# Redesigning an antibody against a Rhodococcus protein

The target is a possible transcriptional regulator from Rhodococcus, perhaps a single domain of it.

Target sequence: MTRRKCHGHTLGRTSIGFDATAAATIREHRLEACRQAMVAPRNTPRSLTDIATQFGFVDLSVFSGAFTATHGISPSRYREQHR

Starting antibody Fv, with VH and VL each numbered sequentially: VH: EVQLVESGGGLVQPGGSLRLSCAASGYTFDYYDMNWVRQAPGKGLEWVGMIFPSLNVIRYNQKFKDRFTISVDKSKNTLYLQMNSLRAEDTAVYYCARNDWDGDIISKVYWGQGTLVTVSS VL: DIQMTQSPSSLSASVGDRVTITCRASKTIYSDLAWYQQKPGKAPKLLIYSASSLQSGVPSRFSGSGSGTDFTLTISSLQPEDFATYYCQQFDNFPYTFGQGTKVEIK

Structure prediction before any mutation:
Amino acid sequence: MTRRKCHGHTLGRTSIGFDATAAATIREHRLEACRQAMVAPRNTPRSLTDIATQFGFVDLSVFSGAFTATHGISPSRYREQHR
Amino acid sequence: EVQLVESGGGLVQPGGSLRLSCAASGYTFDYYDMNWVRQAPGKGLEWVGMIFPSLNVIRYNQKFKDRFTISVDKSKNTLYLQMNSLRAEDTAVYYCARNDWDGDIISKVYWGQGTLVTVSS
Amino acid sequence: DIQMTQSPSSLSASVGDRVTITCRASKTIYSDLAWYQQKPGKAPKLLIYSASSLQSGVPSRFSGSGSGTDFTLTISSLQPEDFATYYCQQFDNFPYTFGQGTKVEIK
């Protein structure tokens, strides 16, 4: 089977509250995955665009807004300060 | 077309409360920085705070953190500013603004026309 | 908080003059600076973003320069419609602070 693509965040029979929590958790995990990829030492140098799109952001602009709101500084500044 | 329309301003007594609204249209509300900026009569611009709606992440100018609350209603594409314990120095035109990112640079800002709040006895 | 200091606070100039306004940040903001024009009763209008990039529809007589802590807005030949108040704003870190403004008046 398995038609689980839309089931990655399902915890059995979910309520609206569980769906909202699961969606928020997925967004937080994607952002954290990008952060880790951005500061990873010497793993294939990659553009911020490639990192953002790999982890499910539509484009760098959407990622940058989300990242900056969360971390207080832009992705490129964050990477510069942490490498 | 992107439009931002503020409302809810008016005359309020010191110590009072007021909720401002910013109705947004012409775009998907979830993915843009939404900001409040104020300007006292004859004075400069002052950043109040922002929200990123899809993450519900809120940042405040620390000056306002204890008295002002930013929130959104995504179903109405509306940004709110709840202002409590108002003082005379809170008299200002309040603007909402949307920051647009081009890559990791803010390259455009859309502004509403503002709503006047007057705090006077 | 990053403090933004504009200079001068006001100036008087004639049509055709070259006008220079400065903005200084209390910490490096790299190039994360915008310039706005505001006329009475109106919302601010973005002129320059990223220190030196001209916004679409803004006349080429406006230019921005600088990086780090010191930034300049230049109007190469002042026009009647340029009499306004100008603000800088930094986008490097929260809170996104503005300069106090520079009023450009007719001489």

Every structure and binding effect described here is a computer prediction, with nothing measured in a lab.

## 1. What does VH Tyr31→His/Phe52→Ser do?

Result: Predicted binding is weaker than for the starting design, which serves as the reference until a candidate beats it. VH Tyr31 originally rests against target Val62, and VH Phe52 covers Gly65, Ala66 and Ala69 on the same helix. The candidate cannot be placed reliably. Lost nonpolar packing is a plausible cause, but neither replacement can be singled out.

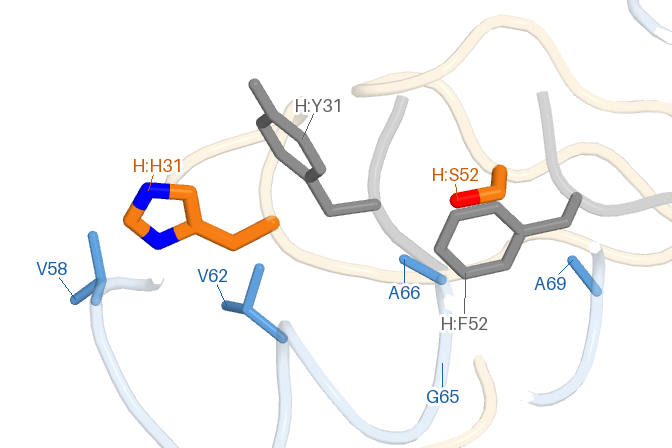
VH Tyr31→His/Phe52→Ser near target Val62, Gly65, Ala66 and Ala69, with old side chains gray, new ones orange and target residues blue. Here and below, any dashes link polar atoms that lie close in one sampled model; the text goes by what most predictions agree on, which may be fewer bonds.

## 2. How does VH Phe52→Tyr/Asp104→Asn fare?

Result: The pair underperforms badly in silico and is dropped. It adds a hydroxyl to the ring lying on the target helix and removes the charge from VH Asp104, which hydrogen-bonds to the backbone and side chain of target Ser76. No dependable complex emerges to show which change matters more.

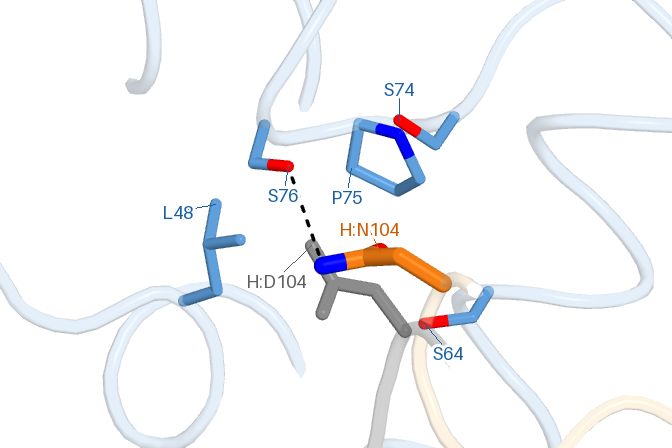
VH Asp104→Asn beside target Ser74, Pro75 and Ser76.

## 3. What happens with VH Ser54→Tyr?

Result: The predicted effect is negative, so serine stays. In the reference, the backbone of VH Ser54 hydrogen-bonds to target Arg27. A bulky ring may be hard to accommodate there, although the candidate's placement is too uncertain to confirm a clash.

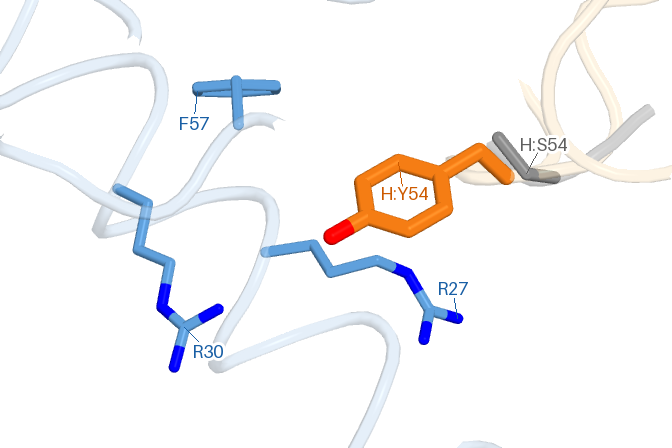
VH Ser54→Tyr with target Arg27, Arg30 and Phe57.

## 4. What is the effect of VH Asp104→Ile?

Result: Predicted binding is much weaker, and the reference stands. Isoleucine's hydrocarbon side chain cannot accept the hydrogen bonds that aspartate receives from target Ser76. That loss could explain why the candidate finds no convincing binding position.

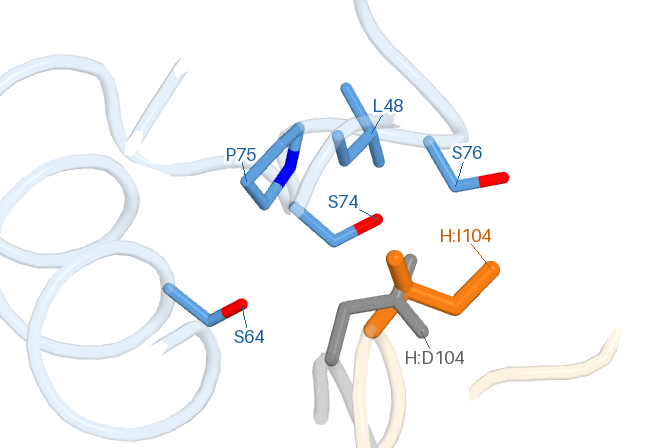
VH Asp104→Ile near target Leu48, Pro75 and Ser76.

## 5. What does VH Asp104→Asn do alone?

Result: It underperforms in silico and is set aside, with no reliable geometry. Asparagine is about the size of aspartate but neutral, suggesting that target Ser76 prefers a charged acceptor. The loss is smaller than in candidate 2, so VH Phe52→Tyr probably added to the damage there.

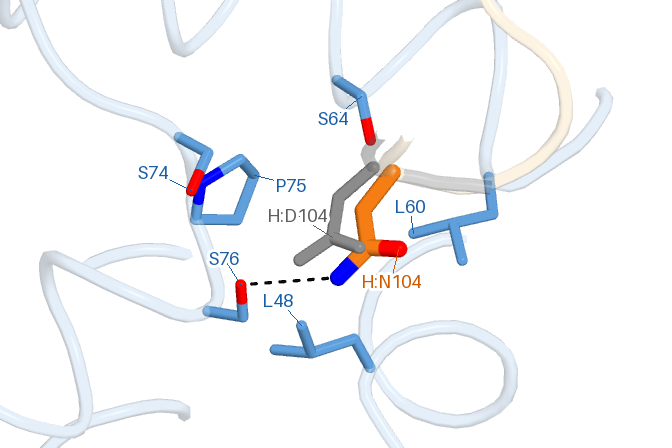
VH Asp104→Asn with target Leu60, Pro75 and Ser76.

## 6. How does VH Asp104→Glu compare?

Result: Predicted binding is stronger, making this the new reference. Glutamate preserves the hydrogen bonds to the backbone and side chain of target Ser76 and adds packing against target Pro75 and Ser76. Its extra methylene seems to give a closer fit while retaining the carboxylate that isoleucine and asparagine lack.

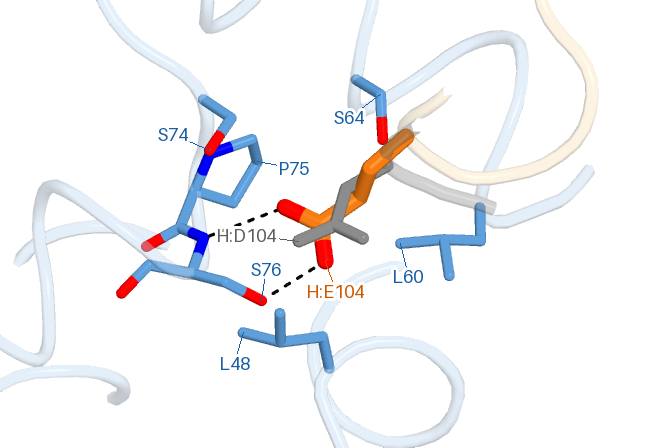
VH Asp104→Glu beside target Leu60, Pro75 and Ser76.

## 7. What follows from VH Trp101→Asn?

Result: The predicted effect is strongly negative, and the replacement is discarded. VH Trp101 lies across target Ser61, Ser64, Gly65 and Thr68, with its backbone hydrogen-bonded to Ser61. A small, polar asparagine probably cannot cover this helix face, and the resulting complex is poorly defined.

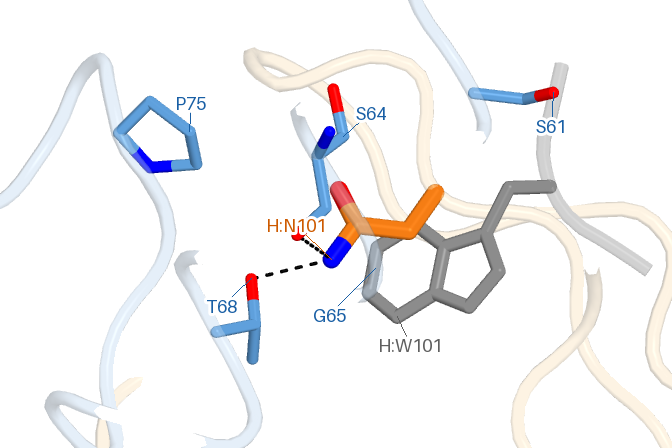
VH Trp101→Asn with target Ser61, Ser64, Gly65 and Thr68.

## 8. What does VL Asn93→Arg change?

Result: This candidate outperforms the reference in silico and takes its place. Both the old and new residues only graze target Gly72 and Ile73, so the contacts do not explain the gain.

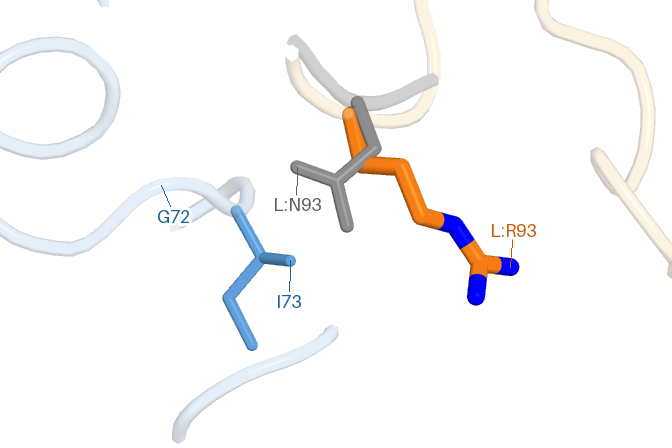
VL Asn93→Arg near target Gly72 and Ile73.

## 9. How does VH Phe52→Ile perform?

Result: Predicted binding is far weaker, so phenylalanine is retained. Its flat ring lies over target Gly65, Ala66 and Ala69, whose minimal side chains leave the helix surface open. Branched isoleucine yields no trustworthy placement, which suggests that being hydrophobic is not enough and shape matters too.

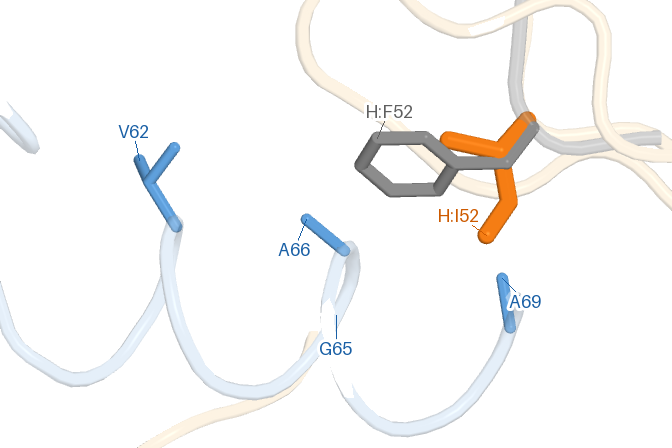
VH Phe52→Ile, overlaid on the earlier design's pose, with target Gly65, Ala66 and Ala69.

## 10. What about VH Phe52→Trp/Ser54→Asn?

Result: The pair underperforms by a wide margin in silico and is not kept. VH Trp52 still covers target Gly65, Ala66 and Ala69. VH Asn54 touches target Arg27 but loses serine's backbone hydrogen bond to it. Elsewhere, VH Tyr31 comes off target Val62, and VH Lys74 is no longer near Arg27. The larger residues may shift the loops, though their separate roles are unknown.

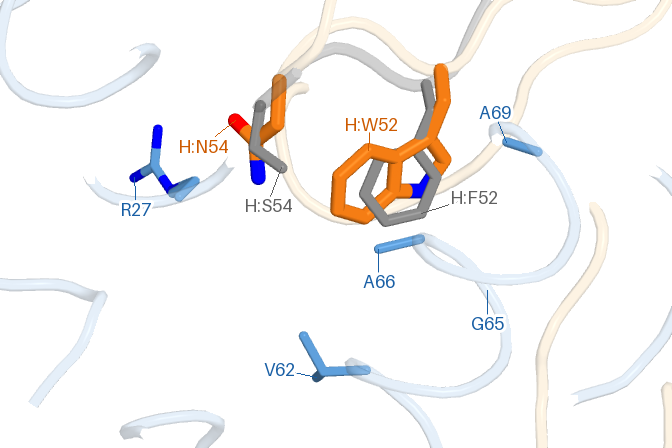
VH Phe52→Trp/Ser54→Asn with target Arg27, Val62, Gly65, Ala66 and Ala69.

## 11. What happens with VH Trp101→Asp?

Result: The predicted effect is negative, leaving the reference unchanged. The antibody docks differently, with the backbone of VH Asp101 hydrogen-bonding to target Arg30. Tryptophan's packing along the target helix is gone, again suggesting that a short polar side chain suits that surface poorly.

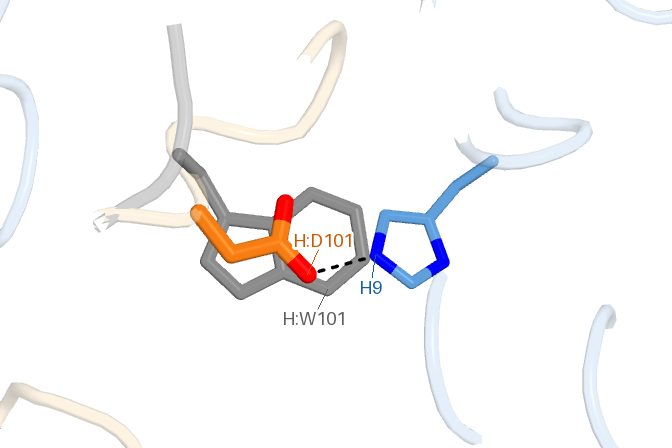
VH Trp101→Asp near target His9, with the old binder overlaid on the new pose.

## 12. How does VH Tyr31→Asn fare?

Result: Predicted binding is stronger, and the replacement is carried forward. VH position 31 trades packing on target Val62 for a hydrogen bond to target Arg27. VH Ser54 loses its backbone bond to that arginine, while VH Lys74 no longer sits close to it. Either the new bond or less repulsion between positive charges could contribute.

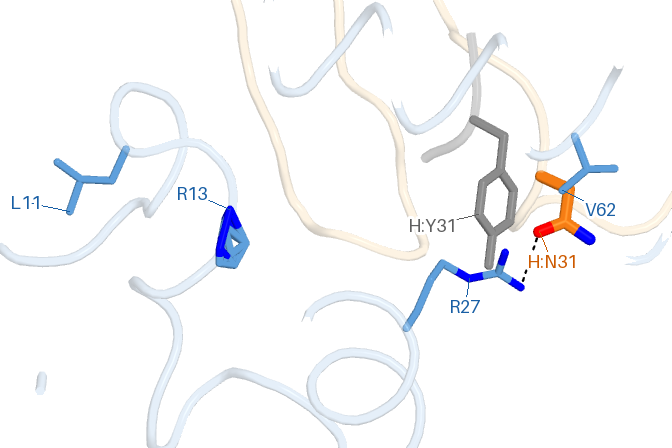
VH Tyr31→Asn with target Leu11, Arg13, Arg27 and Val62.

## 13. What does VH Asp33→Ile/Trp101→Phe do?

Result: The predicted effect is positive, and both replacements join the reference. VH Ile33 brushes target Gly65, where aspartate had no lasting contact. VH Phe101 keeps the backbone bond to target Ser61 and the packing on Ser61, Ser64 and Gly65, but gives up Thr68.

Neighbors adjust too. VH Asn31 now rests on target Val62, VH Met50 meets target Ala69 as VL Phe94 leaves it, and VH Ser54 regains its bond to target Arg27. A smaller ring and a less polar neighbor may let VH settle more snugly, but neither replacement can take the credit alone.

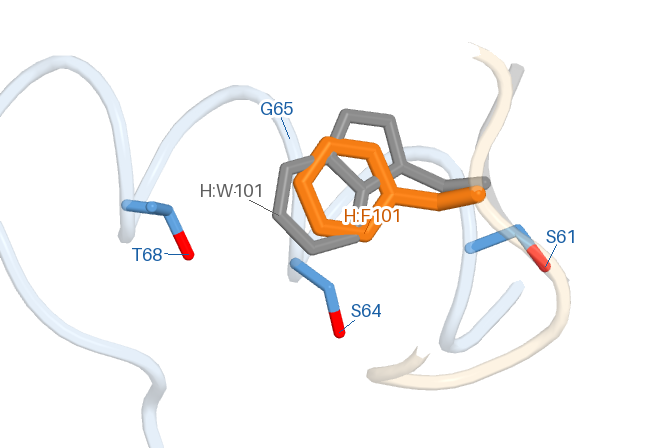
VH Trp101→Phe beside target Ser61, Ser64, Gly65 and Thr68.

## 14. What is the effect of VL Tyr30→Trp?

Result: Predicted binding is about the same, so tyrosine stays. Either ring lies against target Arg77. Aromatic faces pair well with arginine, and the larger one apparently adds little.

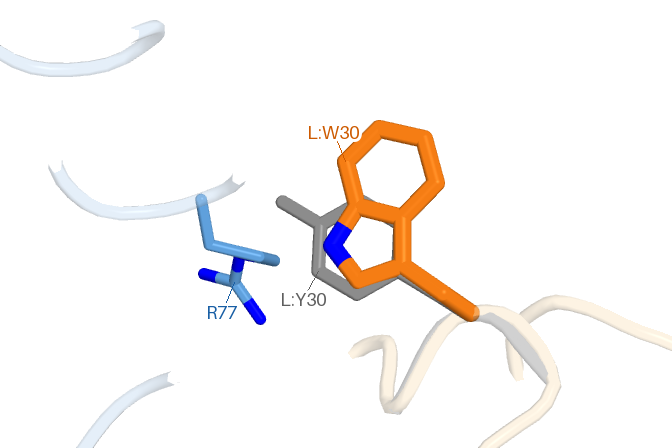
VL Tyr30→Trp at target Arg77, with the old binder overlaid on the new pose.

## 15. How does VL Arg93→Gln compare?

Result: It roughly matches the reference in silico, and arginine is retained. Both residues make only glancing contact with target Gly72 and Ile73. Since neutral glutamine does as well, the gain in candidate 8 probably does not depend on positive charge.

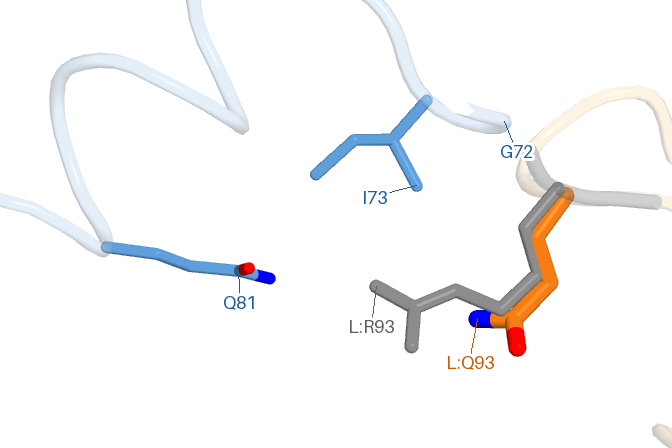
VL Arg93→Gln near target Gly72, Ile73 and Gln81.

## 16. What follows from VH Asn31→Gly?

Result: The predicted effect is about neutral, and asparagine remains. Glycine gives up the packing on target Val62 and makes no persistent contact of its own. This hints that candidate 12 gained more from removing tyrosine than from adding asparagine, although the surrounding sequence has since changed.

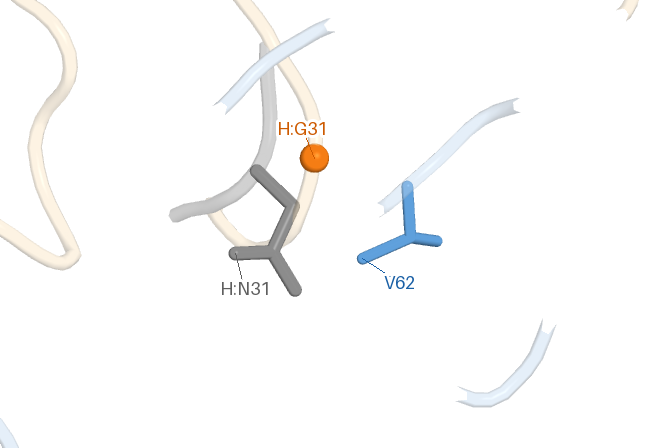
VH Asn31→Gly beside target Val62.

## 17. What does VL Asp92→Pro change?

Result: Predicted binding is weaker, so aspartate is kept. VL Asp92 forms a salt bridge with target Arg77 in the starting design, but by now it only skims target Gly72, Ile73 and Arg77. Proline similarly skims Gly72, Ile73 and Ser74. These faint contacts explain little, and the cost may lie in lost charge or a constrained loop backbone.

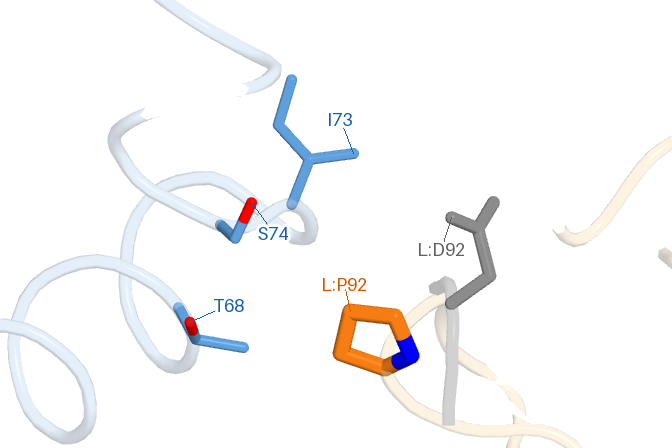
VL Asp92→Pro near target Thr68, Ile73 and Ser74, with the old binder overlaid on the new pose.

## 18. How does VH Ser54→Ala perform?

Result: Predicted binding is essentially unchanged, and the reference holds. Alanine still sits against target Arg27, though the backbone hydrogen bond disappears. Given tyrosine's showing in candidate 3, small size seems to matter more here than that bond.

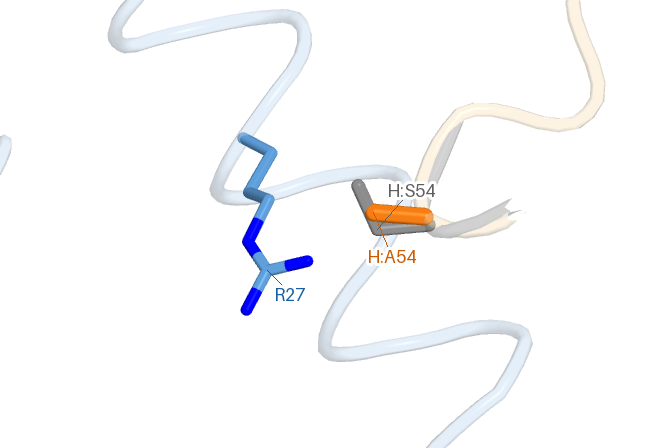
VH Ser54→Ala beside target Arg27.

## The best design

Candidate 13 is the best overall, with far stronger predicted binding than the starting design and a confidently modelled interface. It carries VH Tyr31→Asn/Asp33→Ile/Trp101→Phe/Asp104→Glu and VL Asn93→Arg.

Final sequence: VH: EVQLVESGGGLVQPGGSLRLSCAASGYTFDNYIMNWVRQAPGKGLEWVGMIFPSLNVIRYNQKFKDRFTISVDKSKNTLYLQMNSLRAEDTAVYYCARNDFDGEIISKVYWGQGTLVTVSS VL: DIQMTQSPSSLSASVGDRVTITCRASKTIYSDLAWYQQKPGKAPKLLIYSASSLQSGVPSRFSGSGSGTDFTLTISSLQPEDFATYYCQQFDRFPYTFGQGTKVEIK

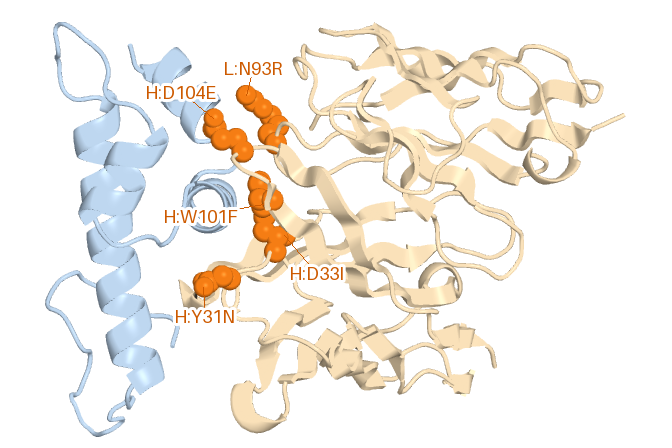
The final complex, with the target pale blue, the binder pale orange and side chains that differ from the start as orange spheres.

## What this target wants from a binder

The predictions favor aromatic cover for the target helix from Ser61 to Ala69. Phenylalanine does best at VH 52, supported by packing from VH Met50, Leu55 and Val57. VH 101 suits tryptophan or phenylalanine, the latter tested only alongside VH Ile33. Hydrogen bonds flank this patch, from VH Arg59 to the backbone of target Ala69 and Thr70, and from the VH Gly103 backbone to target Ser61 and Ser64.

Opposite target Ser76, the modelled preference is for a carboxylate at VH 104, with glutamate ahead of aspartate. Smaller residues are favored at VH 31 (asparagine or glycine) and VH 54 (serine or alanine). VL 30 accepts tyrosine or tryptophan against target Arg77, and VL 93 takes arginine or glutamine.

The predictions argue against isoleucine at VH 52, tyrosine at VH 54, short polar residues at VH 101, neutral residues at VH 104 and proline at VL 92. Serine, tyrosine and tryptophan at VH 52 also deserve caution, though each appears only in a paired replacement.